User: An exposed phenylalanine sits among helices and acidic side chains at this site on a DUF3791 domain-containing protein from Bacillota.

The target is: MNKKSEIVFMQVRLLRLASEEWHMPIQKVNILFDQYGILKFIEDCYDVFHMEGDYAVFDEIKTLLKNKGVDVSAEII

The starting nanobody is: QVQLVESGGGLVQAGASLRLSCAASGSFSGPDYEVLGWYRQAPGKQRELVAAILSPKIRTNYADSVKGRFTISRDRAKNMVYLQMNSLKPEDTAVYYCNFSSLYGSKSSDSWGQGTQVTVSS

Modelled complex:
């Protein structure tokens, strides 16, 4: 499997994980991730993250959003 | 656009140490994140990761072949990234490149240096 495909798979896994953890429809997660550059963040950090579990990457995503002032609890339906 | 200049390469014998430096200029002030990495390419091989560092929340990763021997570090005040290379082996012979990726709001930066040669003789 090439690196580009591995990055896309990680991005998809993190979208699903965030949807499940936040009880948020995946379409809203996709809008949120797009708005705050999370898919690019995953791509840029792939070489740092790819040996880590998905929950470790999710922690980094939560940290990035918190530092941008994003309140995910306000986005839950 | 971030400009990157690598230095510190050279010819050394096996078992020696070298320290590579990467000077970055033109970076964002207060970025959302920065990822800096050292990559290497030997003749006839694909470019491969050596070490990467994420900031401001520090996380590092190393290629298995360099763990315990190489250390990546960053001086944010000087916009410098270092690769300390100890116990060098002939297999470490390559051109070493610095890479910088960053995001500030909607603005991104992705840059590569020109490379510095490291040659390790047996």
């Amino acid at each position: 499997m090439n690196k580009k495909s591995e990055i896309v798979f990680m991005q998809v896994r993190l979208l699903r994980l965030a949807s499940e953890e936040w009880h948020m429809p995946i379409q809203k997660v996709n809008i949120l991730f797009d708005q705050y550059g999370i898919l690019k963040f995953i791509e840029d950090c792939y070489d740092v993250f790819h040996m880590e579990g998905d929950y470790a990457v999710f922690d980094e995503i939560k940290t990035l959003l918190k530092n941008k002032g994003v309140d995910v609890s306000a986005e839950i339906i | 656009q971030v400009q990157l200049v690598e230095s510190g390469g050279g010819l050394v014998q096996a078992g020696a140490s070298l320290r590579l430096s990467c000077a970055a200029s033109g970076s964002f002030s207060g970025p959302d994140y920065e990822v800096l990495g050292w990559y290497r390419q030997a003749p006839g091989k694909q470019r491969e990761l050596v070490a990467a560092i994420l900031s401001p929340k520090i996380r590092t990763n190393y290629a298995d072949s360099v763990k315990g021997r190489f250390t990546i570090s960053r001086d944010r005040a000087k916009n410098m990234v270092y690769l300390q290379m100890n116990s060098l082996k002939p297999e470490d012979t390559a051109v070493y490149y610095c890479n910088f990726s960053s995001l500030y709001g909607s603005k991104s930066s992705d840059s590569w240096g020109q490379g510095t040669q490291v040659t390790v003789s047996s």

How should I read the comparisons?

Advisor: All structures and outcomes here are computed, with no affinity measurements behind them. Each step mutates the baseline, the best nanobody so far, and is compared with it. Numbering runs sequentially along each chain rather than by an antibody scheme.

User: What does Y33->S in CDR1 do?

Advisor: Predicted affinity rises, and this becomes the baseline. The tyrosine lies against the target's F41, D44 and L64, hydrogen-bonding to D44. Serine keeps only F41, while the binder's D110 now meets D44. Shedding the ring may let the loops settle better.

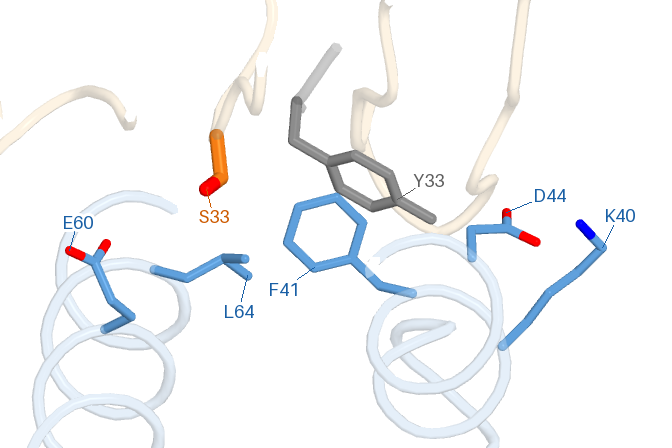
Y33->S near target F41, D44 and L64, with the old side chain gray, the new one orange and target residues blue. In every panel, a dashed line is a polar contact in that particular model; some don't hold up in repeat predictions, and the text doesn't count them.

User: How about L54->Y + K57->R in CDR2?

Advisor: The pair underperforms badly in silico, with no reliable pose. In the baseline, L54 rests on target V48, F49 and E52, and K57 forms a salt bridge with target D59. Arginine preserves the charge, so the bulky ring is the likelier problem, though neither mutation is isolated.

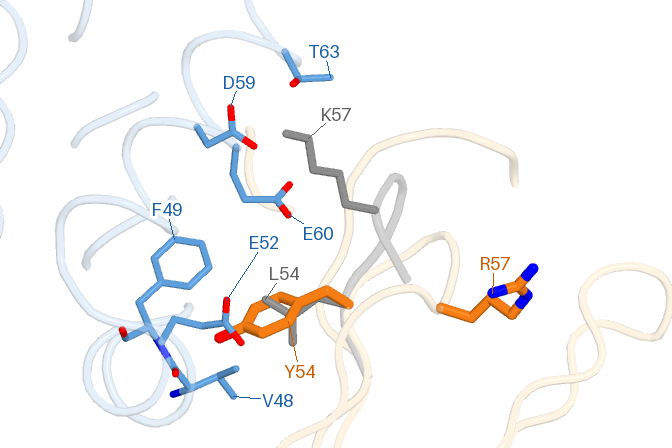
L54->Y + K57->R, overlaid on the earlier pose, near target V48, F49, E52 and D59.

User: And E34->S in CDR1?

Advisor: Predicted affinity falls sharply, and the placement becomes uncertain. E34 has no consistent contact with the target, so contacts don't explain this.

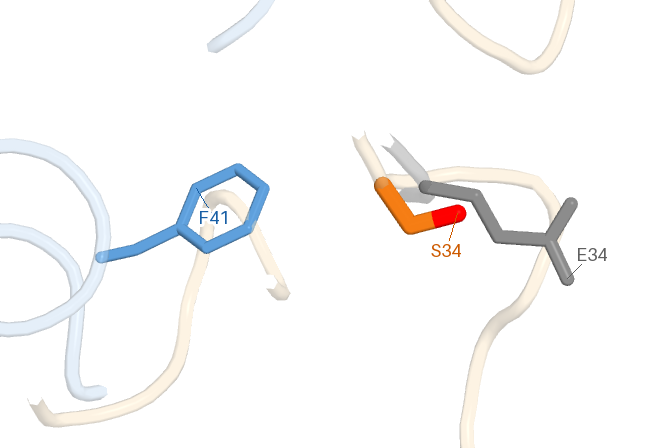
E34->S, overlaid on the earlier pose, near target F41.

User: What happens with L54->R + S106->G?

Advisor: The modelled interaction gets much stronger, and both mutations enter the baseline. Arginine gives up leucine's contact with target V48, keeps F49, and forms salt bridges with E52 and E60, while the binder's R59 loses its bridge to E60. In CDR3, S106 rests on target Y36, whereas glycine only grazes Q35, Y36 and G37. A positive charge suits the acidic patch, but the mutations arrive together and credit can't be divided.

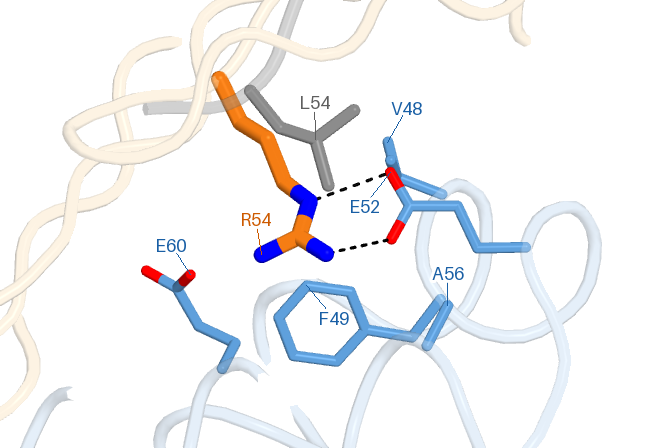
L54->R near target V48, F49, E52 and E60.

User: What about R54->N + N61->Y?

Advisor: Predicted affinity drops steeply, and no dependable pose emerges. Asparagine is too short and lacks the charge to reproduce arginine's salt bridges. Tyrosine also displaces N61, which touches target M51 and hydrogen-bonds to E52. Either loss could matter.

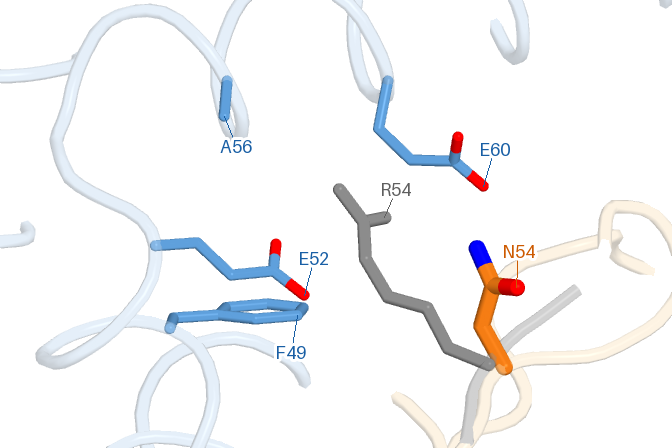
R54->N, overlaid on the earlier pose, near target F49, E52 and E60.

User: How does N61->I + L103->F fare?

Advisor: It heavily underperforms in silico, without a trustworthy pose. Isoleucine cannot supply N61's side-chain hydrogen bond to target E52. In CDR3, L103 fits against target G37, F41 and L64, where a ring may be too large. The effects can't be separated.

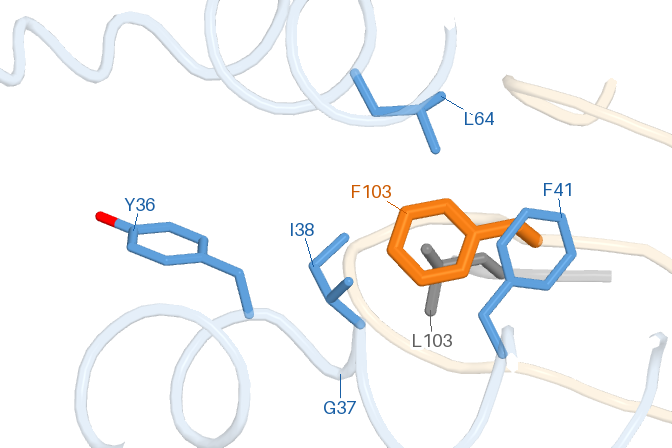
L103->F near target G37, F41 and L64.

User: And S33->G + G106->L?

Advisor: The modelled interaction gets far weaker, and the docking is uncertain. In this baseline S33 touches target F41 and hydrogen-bonds to E60. Glycine removes its hydroxyl, while leucine adds bulk where G106 skims target Q35 to G37. Either could be responsible.

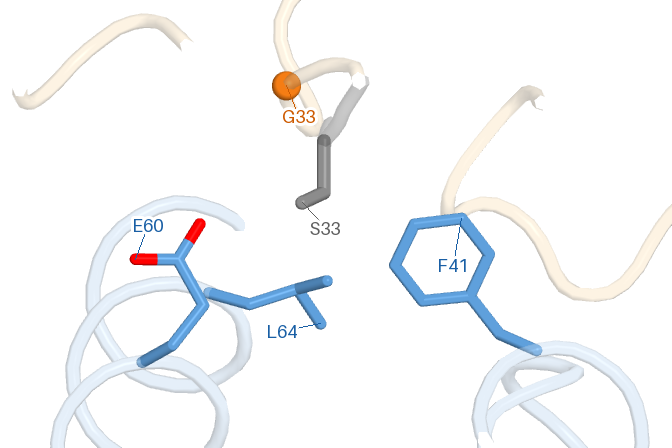
S33->G, overlaid on the earlier pose, near target F41, E60 and L64.

User: What does V35->L do in CDR1?

Advisor: Predicted affinity falls a long way. Valine nestles against target C45, V48 and F49, and leucine loses F49. Elsewhere, binder N61 shifts from target M51 to V48, and binder L49 and R54 stop packing against target D47 and E52, respectively. The longer side chain seems to nudge the interface out of register.

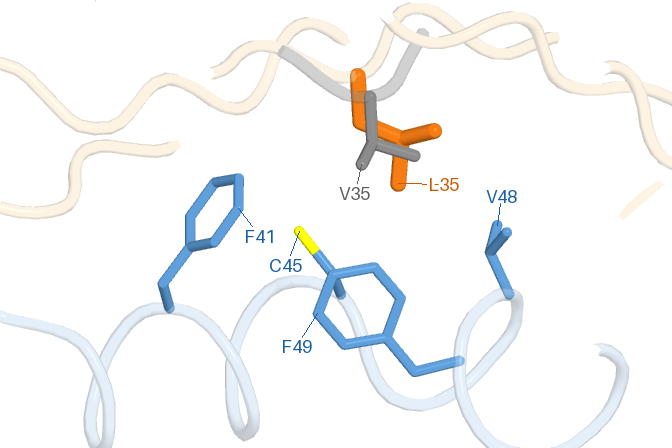
V35->L near target C45, V48 and F49.

User: And V35->I + S108->H?

Advisor: This variant underperforms by a wide margin in silico and has no convincing pose. Isoleucine enlarges position 35, as leucine does. Histidine replaces a small CDR3 serine that touches target K40 and F41 and hydrogen-bonds to D44. Crowding at either position is plausible.

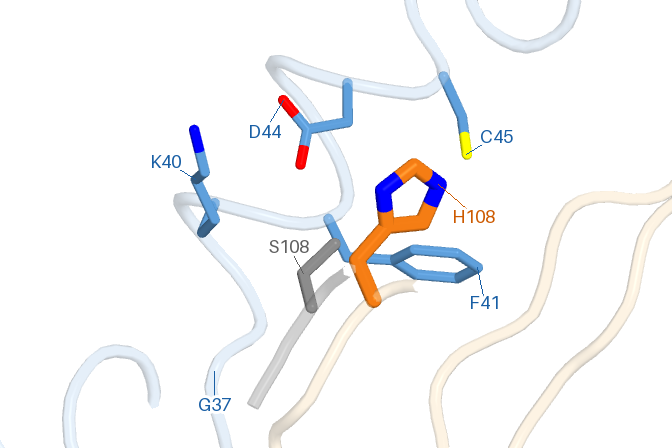
S108->H near target K40, F41 and D44.

User: What comes of D32->T + G106->T?

Advisor: The modelled interaction gets weaker. In CDR1, D32 touches target L64 and forms a salt bridge with K68, but threonine holds neither. T106 reaches target Y36, and the backbone of binder G105 gains a hydrogen bond to K68, while binder N61 stops packing on target E52. The gains apparently don't cover the losses.

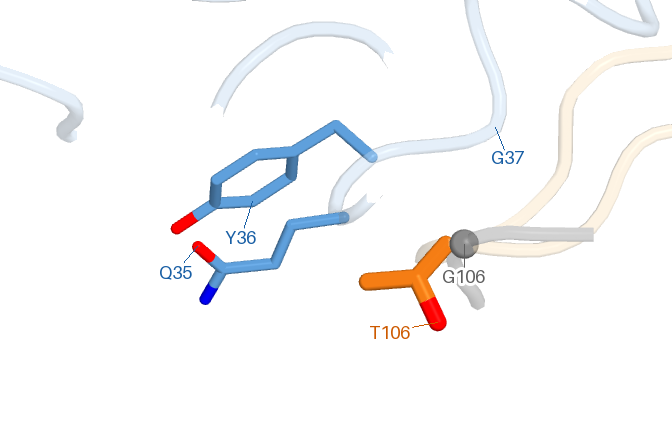
G106->T near target Q35, Y36 and G37.

User: How about S109->T in CDR3?

Advisor: Predicted affinity holds about level, so the baseline stays. Serine and threonine both merely brush target D44, leaving the extra methyl little to do.

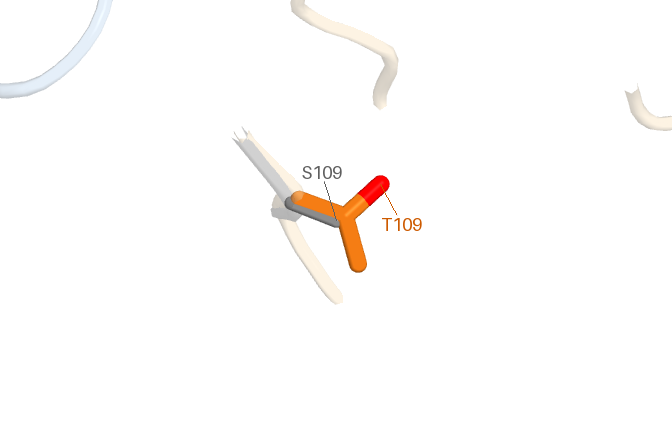
S109->T, with no target residue close enough to draw.

User: And S101->G, also in CDR3?

Advisor: The modelled interaction weakens drastically, with no settled pose. S101 only lightly touches target F41, D44 and C45, so lost contacts hardly explain it. Glycine may loosen the loop or leave a gap.

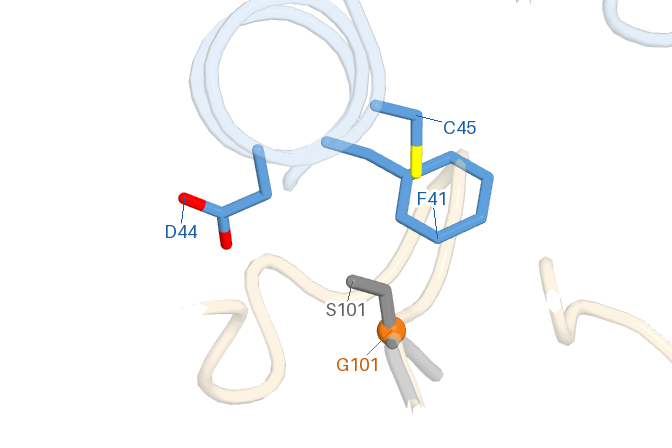
S101->G, overlaid on the earlier pose, near target F41, D44 and C45.

User: What does R54->F do?

Advisor: It underperforms severely in silico, and its position on the target is unresolved. Phenylalanine might pack against target F49, but it cannot form salt bridges with E52 and E60. As a lone mutation, it supports the inference that this spot favors a long, positive side chain.

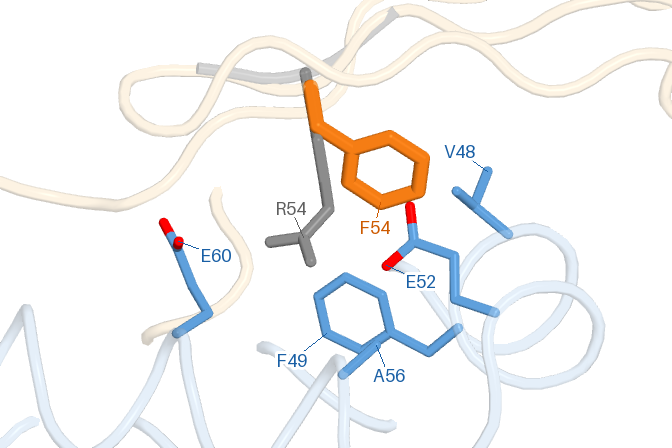
R54->F, overlaid on the earlier pose, near target F49, E52 and E60.

User: What about D32->S?

Advisor: Predicted affinity falls markedly. Serine loses target L64 and the salt bridge to K68, although binder L103 picks up target I38. Both neutral replacements lose these contacts, which suggests the negative charge matters.

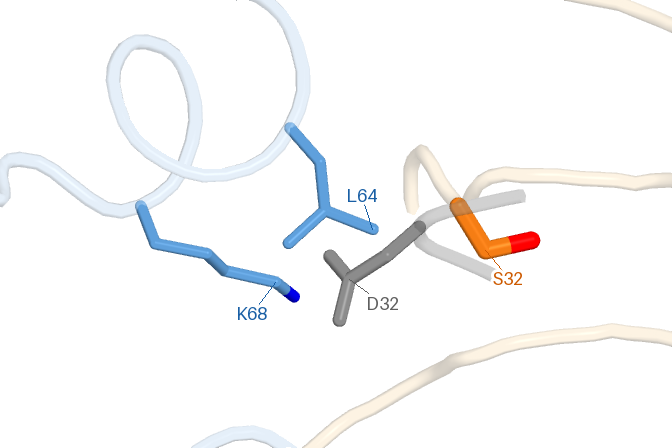
D32->S near target L64 and K68.

User: And S101->V + S109->T?

Advisor: The pair outperforms in silico and becomes the baseline. Valine packs against target F41, D44 and C45, which serine only skims, while T109 still just brushes D44. Since S109->T alone changes little, valine probably brings the gain by filling that space.

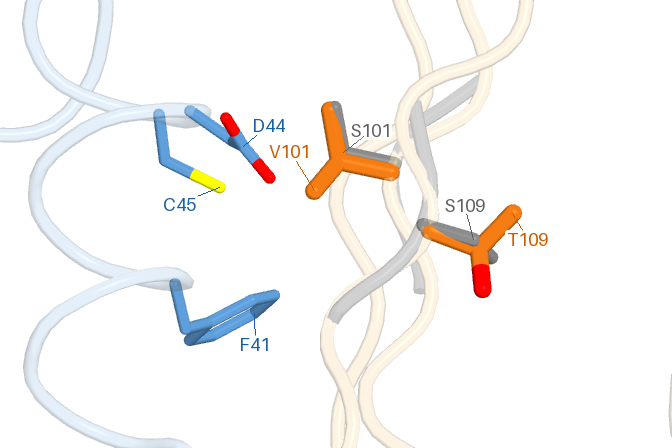
S101->V + S109->T, with target F41, D44 and C45 drawn.

User: How does V101->G + S108->D fare?

Advisor: The modelled interaction gets much weaker, and no pose can be trusted. Glycine removes valine's packing, and aspartate puts a negative charge where S108 hydrogen-bonds to the acidic target D44. Repulsion is plausible, but glycine at 101 is damaging even alone, so aspartate's share is unknown.

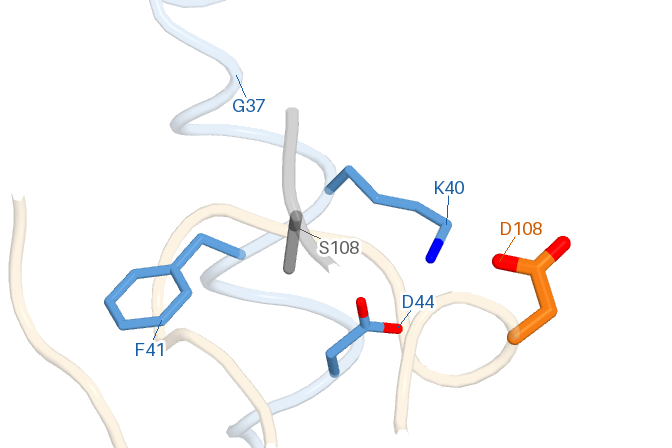
S108->D, overlaid on the earlier pose, near target K40, F41 and D44.

User: What about F28->I in CDR1?

Advisor: It performs about the same in silico and isn't kept. Neither side chain makes lasting contact with the target.

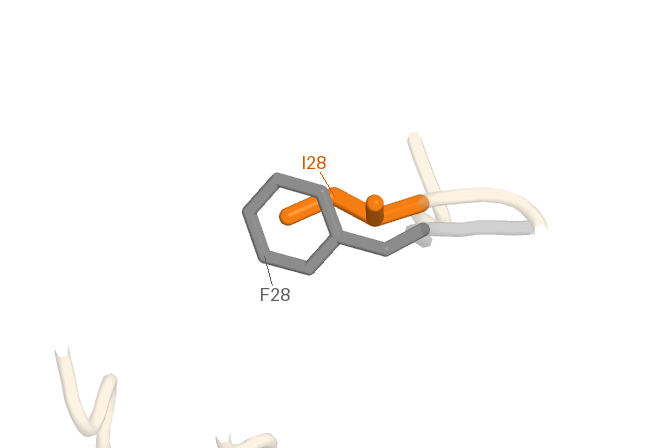
F28->I, with no target residue close enough to draw.

User: And K57->R + I58->G in CDR2?

Advisor: Predicted affinity is essentially unchanged, so the baseline stands. Position 57 trades a salt bridge with target D59 for one with E60, while binder R54 loses its own to E60. That looks like a reshuffling of charge partners. Position 58 has no stable target contact either way.

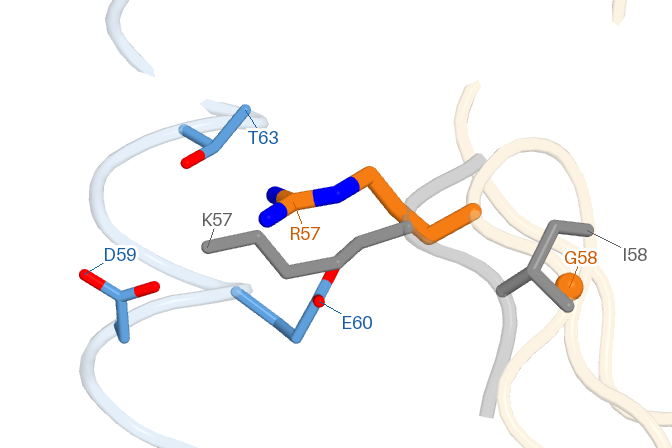
K57->R + I58->G near target D59, E60 and T63.

User: Which design comes out best overall?

Advisor: The one carrying Y33->S + L54->R + S101->V + S106->G + S109->T. It far outperforms the start in silico, and its interface is confidently modelled.

Its sequence is: QVQLVESGGGLVQAGASLRLSCAASGSFSGPDSEVLGWYRQAPGKQRELVAAIRSPKIRTNYADSVKGRFTISRDRAKNMVYLQMNSLKPEDTAVYYCNFVSLYGGKSTDSWGQGTQVTVSS

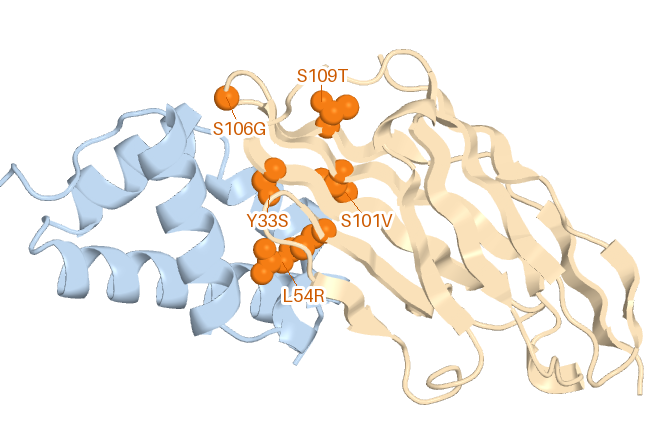
The final complex, with the target pale blue, the binder pale orange and side chains that differ from the start as orange spheres.

User: So what does this target want from a binder?

Advisor: The predictions favor compact side chains around the target's hydrophobic residues, with matching charges alongside. Target F41 is surrounded by the binder's S33, V101, L103 and S108, with serine preferred to tyrosine at 33 and valine apparently preferred to serine at 101. Target C45, V48 and F49 suit a valine at binder position 35.

The target's acidic E52, D59 and E60 favor arginine at binder position 54 and a basic residue at 57, while its K68 favors aspartate at 32. Hydrogen bonds from binder Y39, N61 and S108 to target D47, E52 and D44, respectively, complete the modelled interface, though their individual worth is untested.

The predictions argue against enlarging binder position 35, putting glycine at 101, removing the charge at 32 or 54, and swapping E34 for serine. Larger residues at 103, 106 and 108 look risky, but that evidence comes only from paired mutations.